# Fitting a minibinder to a DUF3108 surface

How can a small helical protein cover a sheet where greasy and aromatic side chains lie among hydroxyls, charges and exposed backbone? It has to bury the nonpolar patches while leaving polar groups with water or a new partner. The target posing this problem is a DUF3108 domain-containing protein from Cytophagales, and the binder has 65 residues in three helices.

Target sequence: MLTCTRSFCQTVNQKYEIDIAGFRVGTMTVAQITSPGSVVYDQISDVEFWFFGKIKVYYKTVSRHDPTSRQLLHSDIDALSNHGNYQSDIIWKKDHYDINVRQYKYERKAIEPNPIDFTTMRLYFEEPVGRTRVFAEYFGNYATIEPTKKGSYRIRIDDREDEYFYTKGKLVKIIKKNPIKNFVIRSIE

Starting binder: SKDELKVAFVSEVIKVLLGRGHLSEDDMEEIFLDIAKEFGMEEEEAKEFFEETMKQLRKIFGVDN

Co-folded model of the target and the binder:
Amino acid sequence: MLTCTRSFCQTVNQKYEIDIAGFRVGTMTVAQITSPGSVVYDQISDVEFWFFGKIKVYYKTVSRHDPTSRQLLHSDIDALSNHGNYQSDIIWKKDHYDINVRQYKYERKAIEPNPIDFTTMRLYFEEPVGRTRVFAEYFGNYATIEPTKKGSYRIRIDDREDEYFYTKGKLVKIIKKNPIKNFVIRSIE
Amino acid sequence: SKDELKVAFVSEVIKVLLGRGHLSEDDMEEIFLDIAKEFGMEEEEAKEFFEETMKQLRKIFGVDN
């Protein structure tokens, strides 16, 4: 049995509901886990509801960063549904990243020599004041950040856009546009 | 079955939205037709079933009409 000293790990948790047209279909939890050896970001989104059968979607991100430089060292995304599974994997190899993404109609195999530190997982914990881009682990590539006049942030890659809303530095809502209705991730108080 | 196809379709749409963030109606039709083909459904029947499924989905969630 291994016993850690009581002051070495700190966890910050945030919980969100996942809504379609105001109907709650699931939850998302995110954690920032700080230890002497790493900063780990963990996201779990879990959707379950009835629509002609049981709909079940599970989405998990784990991203590990160096605690001093904040450099991303490894990121893994698993996206699971009733139909199929997709993955994104990004790993630092001393002097470059190996990027291997296989998502719906999107594949990216790439080498990235430049260190990455500001990633989408950090947006859950840090308002992106003054930042113009963020690395999206899902795509294995950079998205742009554009502040809006109403004080939100548009996060774009290609023709895809999410809108992030902060109040007093805390993320309160994400809007994802789609033809069904507003797909909204909203902080639970 | 047709219900299993609807379940696979809706779960796939939600999975894609959680990660990718945005889907057009053309994207949704493409997802549906891919899954329908795996279920052995002929393309013309699949297109008709897509329209029926989207009508049902919009009615339940009150989307775009």

All structures and binding effects here are computed predictions, not experimental findings. Each mutant is compared with the parent sequence, the best design up to that point.

## 1. Positions 22 and 61

The binder's loop residue His22 rests against target Arg160 and Lys177, while Phe61 in helix 3 covers target Ile20, Ala21 and Ile180. Does changing histidine 22 to glutamate and phenylalanine 61 to isoleucine weaken or strengthen binding?

Neither; predicted binding is steady, and the parent sequence stays. Glu22 meets target Glu161 and Lys177, and Ile61 keeps Ala21 and Ile180 but loses Ile20. A smaller hydrophobic residue may suffice at 61.

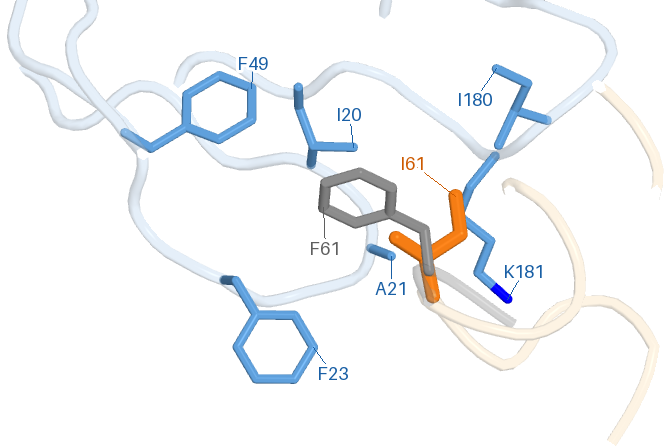
Phenylalanine 61 to isoleucine near target Ile20, Ala21 and Ile180, with the old side chain gray, the new one orange and target residues blue. These views use one predicted model apiece and draw its polar contacts as dashes; only those that persist from model to model count as bonds in the text.

## 2. Positions 22 and 35

Binder His22 touches target Arg160 and Lys177, and Ile35 in helix 2 touches target His83. How is binding affected by histidine 22 to serine with isoleucine 35 to leucine?

Positively, in the prediction, and this mutant becomes the parent sequence. Ser22 hydrogen-bonds to the backbone of target Glu161 through both its hydroxyl and its own backbone, while Leu35 stays on His83. Binder Asp27 also gains a salt bridge to target Arg160. Serine may let the loop settle against the strand, though neither substitution is tested alone.

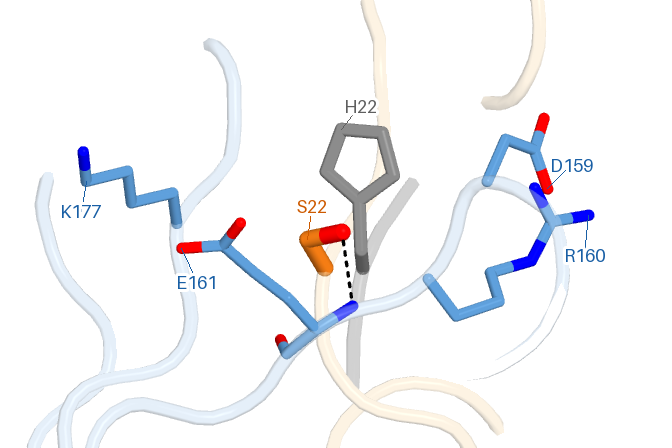
Histidine 22 to serine beside target Arg160, Glu161 and Lys177.

## 3. Positions 7 and 22

Val7 in binder helix 1 sits on target Gly53 and Ile55, and Ser22 bonds to target Glu161. Suppose we change valine 7 to tyrosine and serine 22 to isoleucine: what happens to binding?

Predicted binding decreases sharply, so neither is kept. Tyr7 touches only Ile55, and Ile22 gives up the Glu161 bonds to lie against target Asp159 and Pro179. A poorly fitting ring and a displaced loop could both contribute.

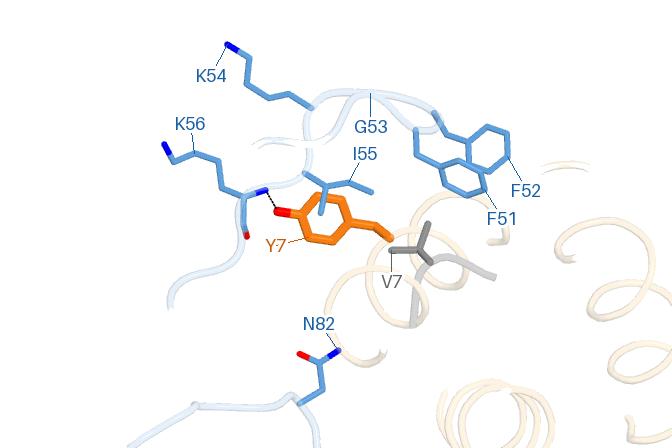
Valine 7 to tyrosine near target Gly53, Ile55 and Asn82.

## 4. Positions 18 and 38

Binder Leu18 in helix 1 nestles among target Ser45, Tyr59 and Phe183, and Glu38 in helix 2 hydrogen-bonds to target His83. Do leucine 18 to glutamine and glutamate 38 to isoleucine make a weaker binder?

Yes, it is predicted to be weaker, and the parent sequence stands. Gln18 keeps its aromatic neighbours and bonds to Ser45 and, through its backbone, target Lys176. Ile38 has no lasting target contact. The new bonds may not repay burying an amide and losing the His83 bond.

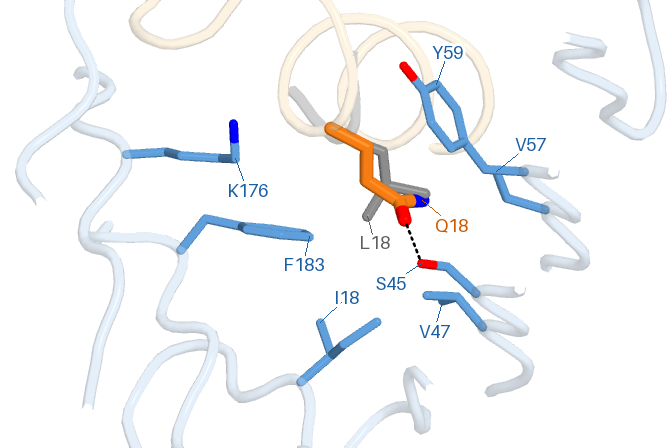
Leucine 18 to glutamine among target Ser45, Tyr59, Lys176 and Phe183.

## 5. Positions 6 and 12

In binder helix 1, Lys6 leans on target Phe52, and Glu12 touches and hydrogen-bonds to target Tyr86. Do lysine 6 to methionine and glutamate 12 to methionine weaken or strengthen binding?

Neither, by the computation, so they are not carried forward. Met6 adds target Phe51, and Met12 spreads over target His83, Tyr86 and Tyr104. Broader nonpolar contact may roughly offset the lost hydrogen bond.

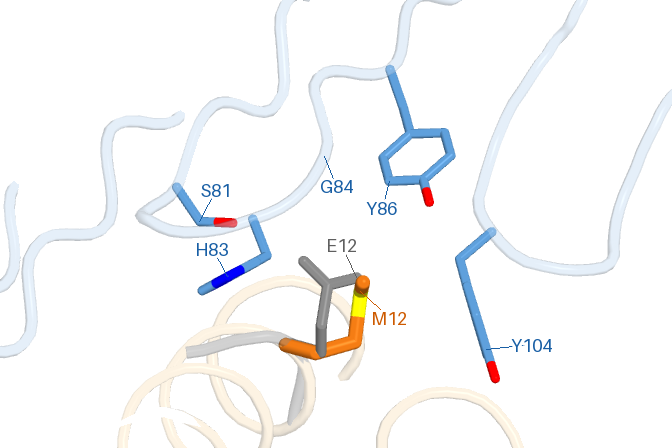
Glutamate 12 to methionine beside target His83, Tyr86 and Tyr104.

## 6. Positions 7 and 19

Binder Val7 contacts target Gly53 and Ile55, while Gly19, farther along helix 1, only grazes target Tyr59 and Tyr138. How is binding affected by valine 7 to aspartate with glycine 19 to tryptophan?

Very negatively, as modelled, and the mutant is dropped. Asp7 bonds to the backbone of target Phe52 and Gly53 but leaves Ile55. Trp19 reaches target Gln43, Tyr59, Thr61 and Tyr138, while binder Glu12 loses its bond to target Tyr86. Despite the new contacts, a partly buried charge or a bulky ring shifting the helix could be costly.

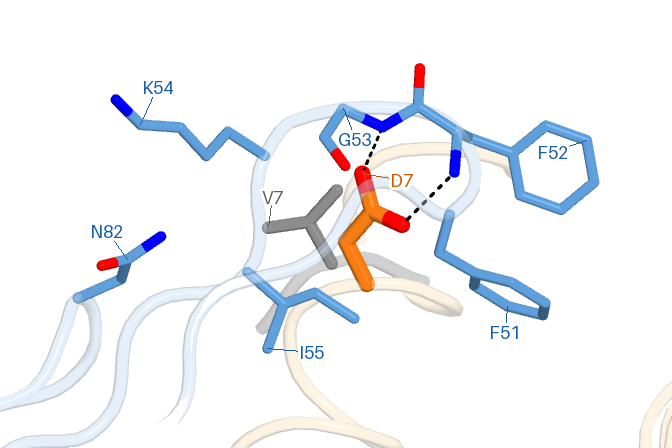
Valine 7 to aspartate near target Phe51, Phe52, Gly53 and Ile55.

## 7. Positions 17 and 63

Binder Leu17 in helix 1 lies against target Asn178 and Phe183, with its backbone bonded to target Lys176. Val63, in the binder's tail, touches target Ile180. What happens to binding if we change leucine 17 to phenylalanine and valine 63 to leucine?

Computed binding falls steeply, and the parent sequence stays. Phe17 adds target Lys177 but loses the Lys176 bond, and Leu63 adds target Lys181. The backbone pairing of binder Ser22 with target Glu161 also disappears, suggesting that the ring disturbs the nearby loop.

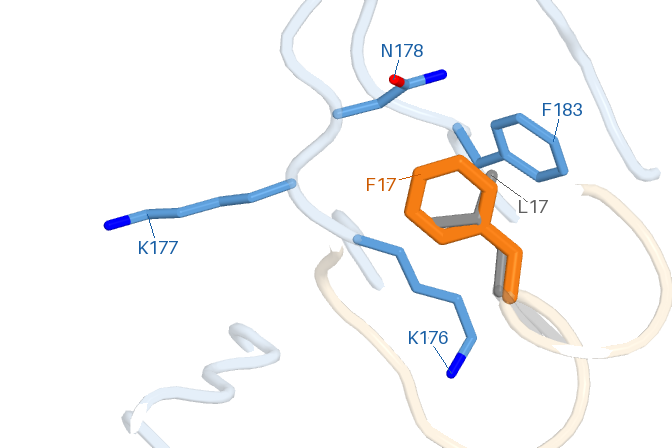
Leucine 17 to phenylalanine beside target Lys176, Lys177, Asn178 and Phe183.

## 8. Positions 16 and 49

Binder Val16 in helix 1 touches target Tyr104, whereas the binder's Phe49 in helix 3 has no regular target partner. Do valine 16 to glutamate and phenylalanine 49 to glutamate make a weaker binder?

No, a stronger one is predicted, and it becomes the parent sequence. Glu16 keeps Tyr104 and hydrogen-bonds to target Tyr138, while Glu49 likewise lacks a partner. Pairing a carboxylate with the tyrosine hydroxyl is a plausible gain, but an indirect effect from position 49 cannot be excluded.

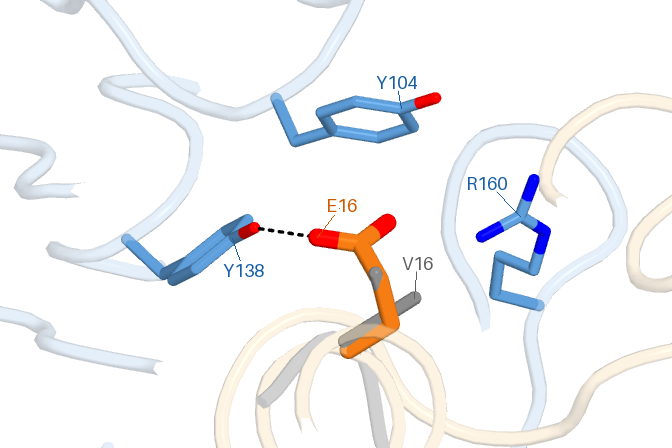
Valine 16 to glutamate near target Tyr104, Tyr138 and Arg160.

## 9. Positions 38 and 61

Binder Glu38 bonds to target His83, and Phe61 now contacts target Ile20, Ala21, Phe23, Phe49 and Ile180. Do glutamate 38 to leucine and phenylalanine 61 to tyrosine weaken or strengthen binding?

They are predicted to weaken it and are set aside. Leu38 merely brushes His83. Tyr61 gains target Phe51 but loses Phe23, Phe49 and Ile180. The missing hydrogen bond, a hydroxyl in a greasy patch, or both may be responsible.

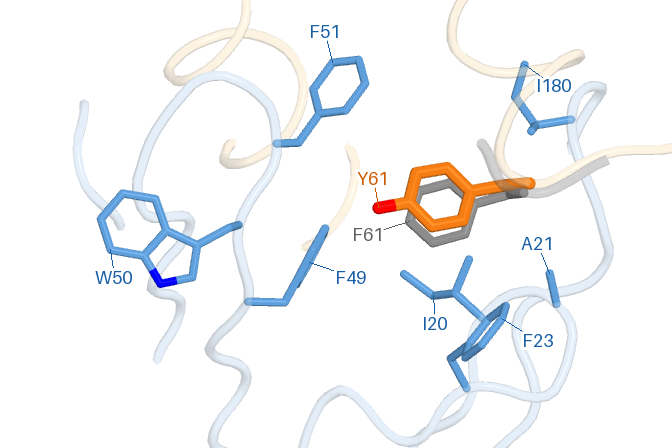
Phenylalanine 61 to tyrosine among target Ile20, Ala21, Phe51 and Ile180.

## 10. Positions 12 and 64

Binder Glu12 now hydrogen-bonds to target Ser81 and Tyr86, and Asp64 in the tail forms a salt bridge with target Lys181. How is binding affected by glutamate 12 to methionine with aspartate 64 to asparagine?

Hardly at all in the prediction, so the parent sequence remains. Met12 keeps contact with target Tyr86 and Tyr104 without the bonds, and Asn64 lets go of the target. These polar links may be worth little more than bonds to water.

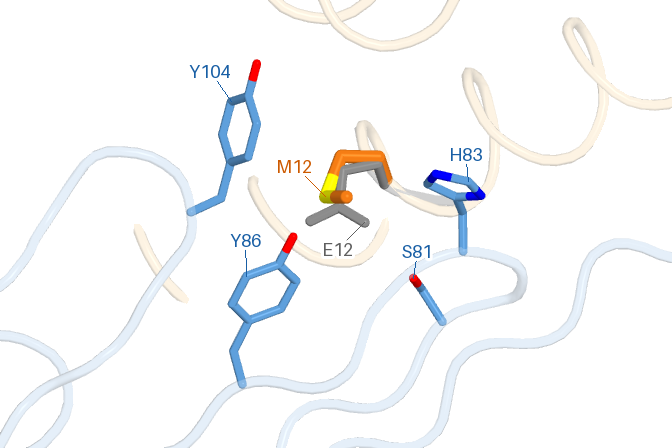
Glutamate 12 to methionine near target Ser81, Tyr86 and Tyr104.

## 11. Positions 17 and 20

Binder Leu17 contacts target Lys176, Asn178 and Phe183. Arg20 in helix 1 bonds to the backbone of target Tyr104 and lies against Tyr106, Tyr138, Phe139 and the similarly charged Arg160. Suppose we change leucine 17 to phenylalanine and arginine 20 to glutamine: what happens to binding?

It is expected to decrease, and neither is adopted. Gln20 bonds to target Thr120 but retains only Phe139 of its old neighbours. Phe17 keeps its backbone bond to Lys176, yet binder Ser22 again loses its backbone pairing. These losses probably outweigh any relief from charge repulsion.

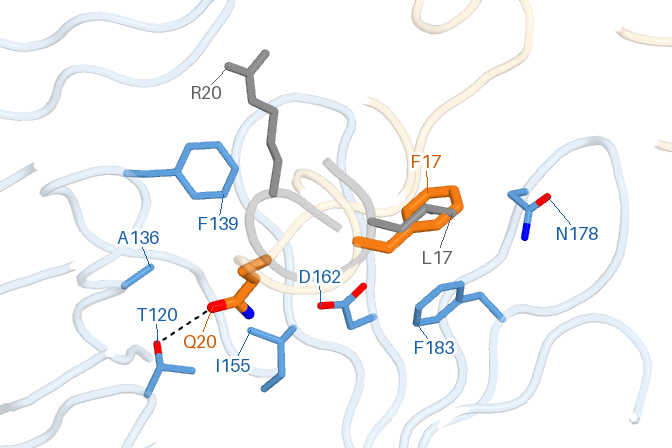
Arginine 20 to glutamine and leucine 17 to phenylalanine with target Thr120, Phe139, Asn178 and Phe183.

## 12. Positions 16 and 61

Binder Glu16 touches target Tyr104 and bonds to Tyr138, while Phe61 covers the hydrophobic patch around target Ile20. Do glutamate 16 to arginine and phenylalanine 61 to tryptophan make a weaker binder?

Yes, modelled binding is weaker, and the parent sequence holds. Arg16 trades the Tyr138 bond for one to the Tyr104 backbone and approaches target Arg160. Trp61 loses target Ala21 and Phe23. Charge repulsion and an oversized ring are both plausible causes.

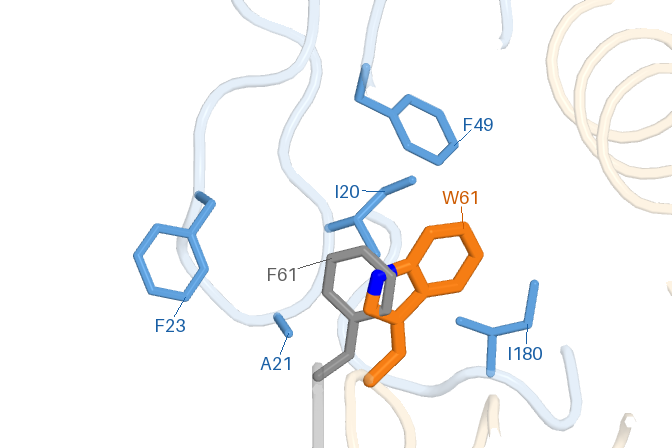
Phenylalanine 61 to tryptophan beside target Ile20, Phe49 and Ile180.

## 13. Positions 15 and 60

Binder Lys15 in helix 1 lies across target Val57, Ala79, Ser81 and Tyr86, and Ile60 in helix 3 touches target Phe51. Do lysine 15 to leucine and isoleucine 60 to glutamine weaken or strengthen binding?

They strengthen predicted binding, and both enter the parent sequence. Leu15 contacts target Val57, Tyr59, Ala79, Leu80 and Tyr86, and Gln60 hydrogen-bonds to the backbone of target Trp50. Leucine probably covers this largely nonpolar patch without the cost of burying a charge, and the new bond may share the credit.

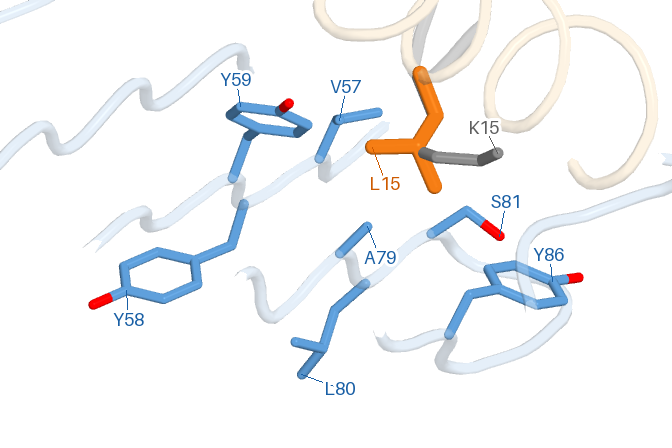
Lysine 15 to leucine among target Val57, Tyr59, Ala79, Leu80 and Tyr86.

## 14. Positions 35 and 56

Binder Leu35 touches target His83, and Gln56 in helix 3 rests on target Phe51 and Phe52. How is binding affected by leucine 35 to isoleucine with glutamine 56 to glutamate?

Predicted binding scarcely moves, and the parent sequence is retained. Both new residues keep the same partners, probably because each is about the size of the one it replaces.

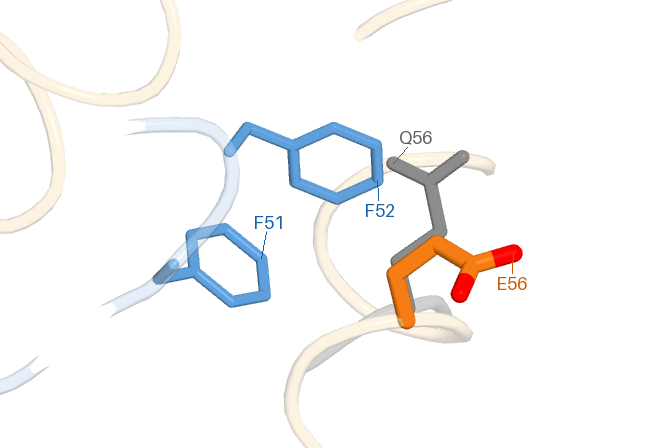
Glutamine 56 to glutamate beside target Phe51 and Phe52.

## 15. Positions 25 and 35

In binder helix 2, Glu25 meets target Pro179 and Leu35 meets target His83. What happens to binding if we change glutamate 25 to tyrosine and leucine 35 to histidine?

Computed binding stays put, as does the parent sequence. Tyr25 remains on Pro179, while His35 leaves His83 and only skims target Tyr104. Both positions appear tolerant.

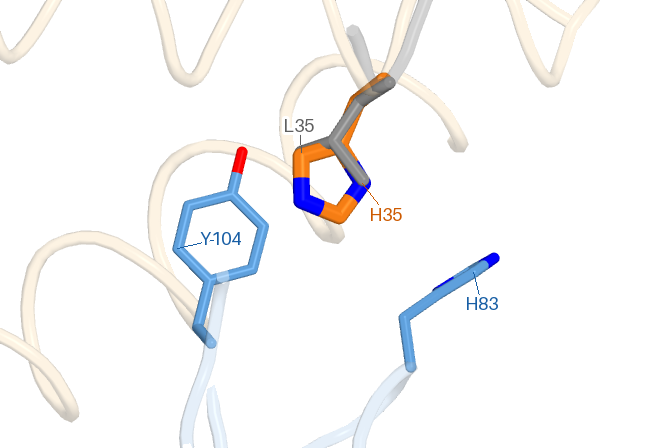
Leucine 35 to histidine near target His83 and Tyr104.

## What does this target want from a binder?

The best design is mutant 13, predicted to bind far better than the start. It carries Ser22 and Leu35 from mutant 2, Glu16 and Glu49 from mutant 8, and its own Leu15 and Gln60.

Final binder: SKDELKVAFVSEVILELLGRGSLSEDDMEEIFLDLAKEFGMEEEEAKEEFEETMKQLRKQFGVDN

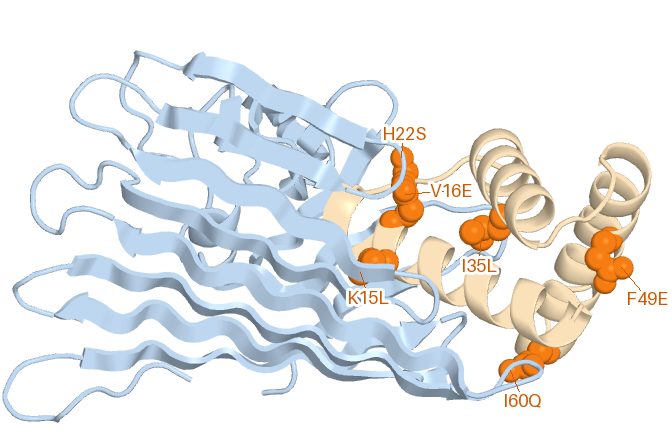
The final complex, with the target pale blue, the binder pale orange and side chains that differ from the start as orange spheres.

Because substitutions come in pairs, preferences at single positions are inferences. The predictions favor a helix 1 face of moderately sized aliphatic residues: Val7, Val10, Ile14, Leu15, Leu17 and Leu18. Helix 3 extends this nonpolar surface with Leu57 and Phe61.

Around it, they favor polar residues with specific partners. Binder Ser22 and Gln60 bond to exposed target backbone, Glu38 bonds to target His83, and Glu16 reaches target Tyr138 or, in the final complex, Arg160. The binder's long Arg20 spans several aromatic rings. Binder positions 6, 12, 25, 35, 56 and 64 accept the alternatives tried.

The predictions disfavor mutants that put tyrosine or aspartate at 7, bulky rings at 17 or 19, glutamine at 18 or 20, positive charge at 16, aliphatic residues at 22 or 38, or rings larger than phenylalanine at 61.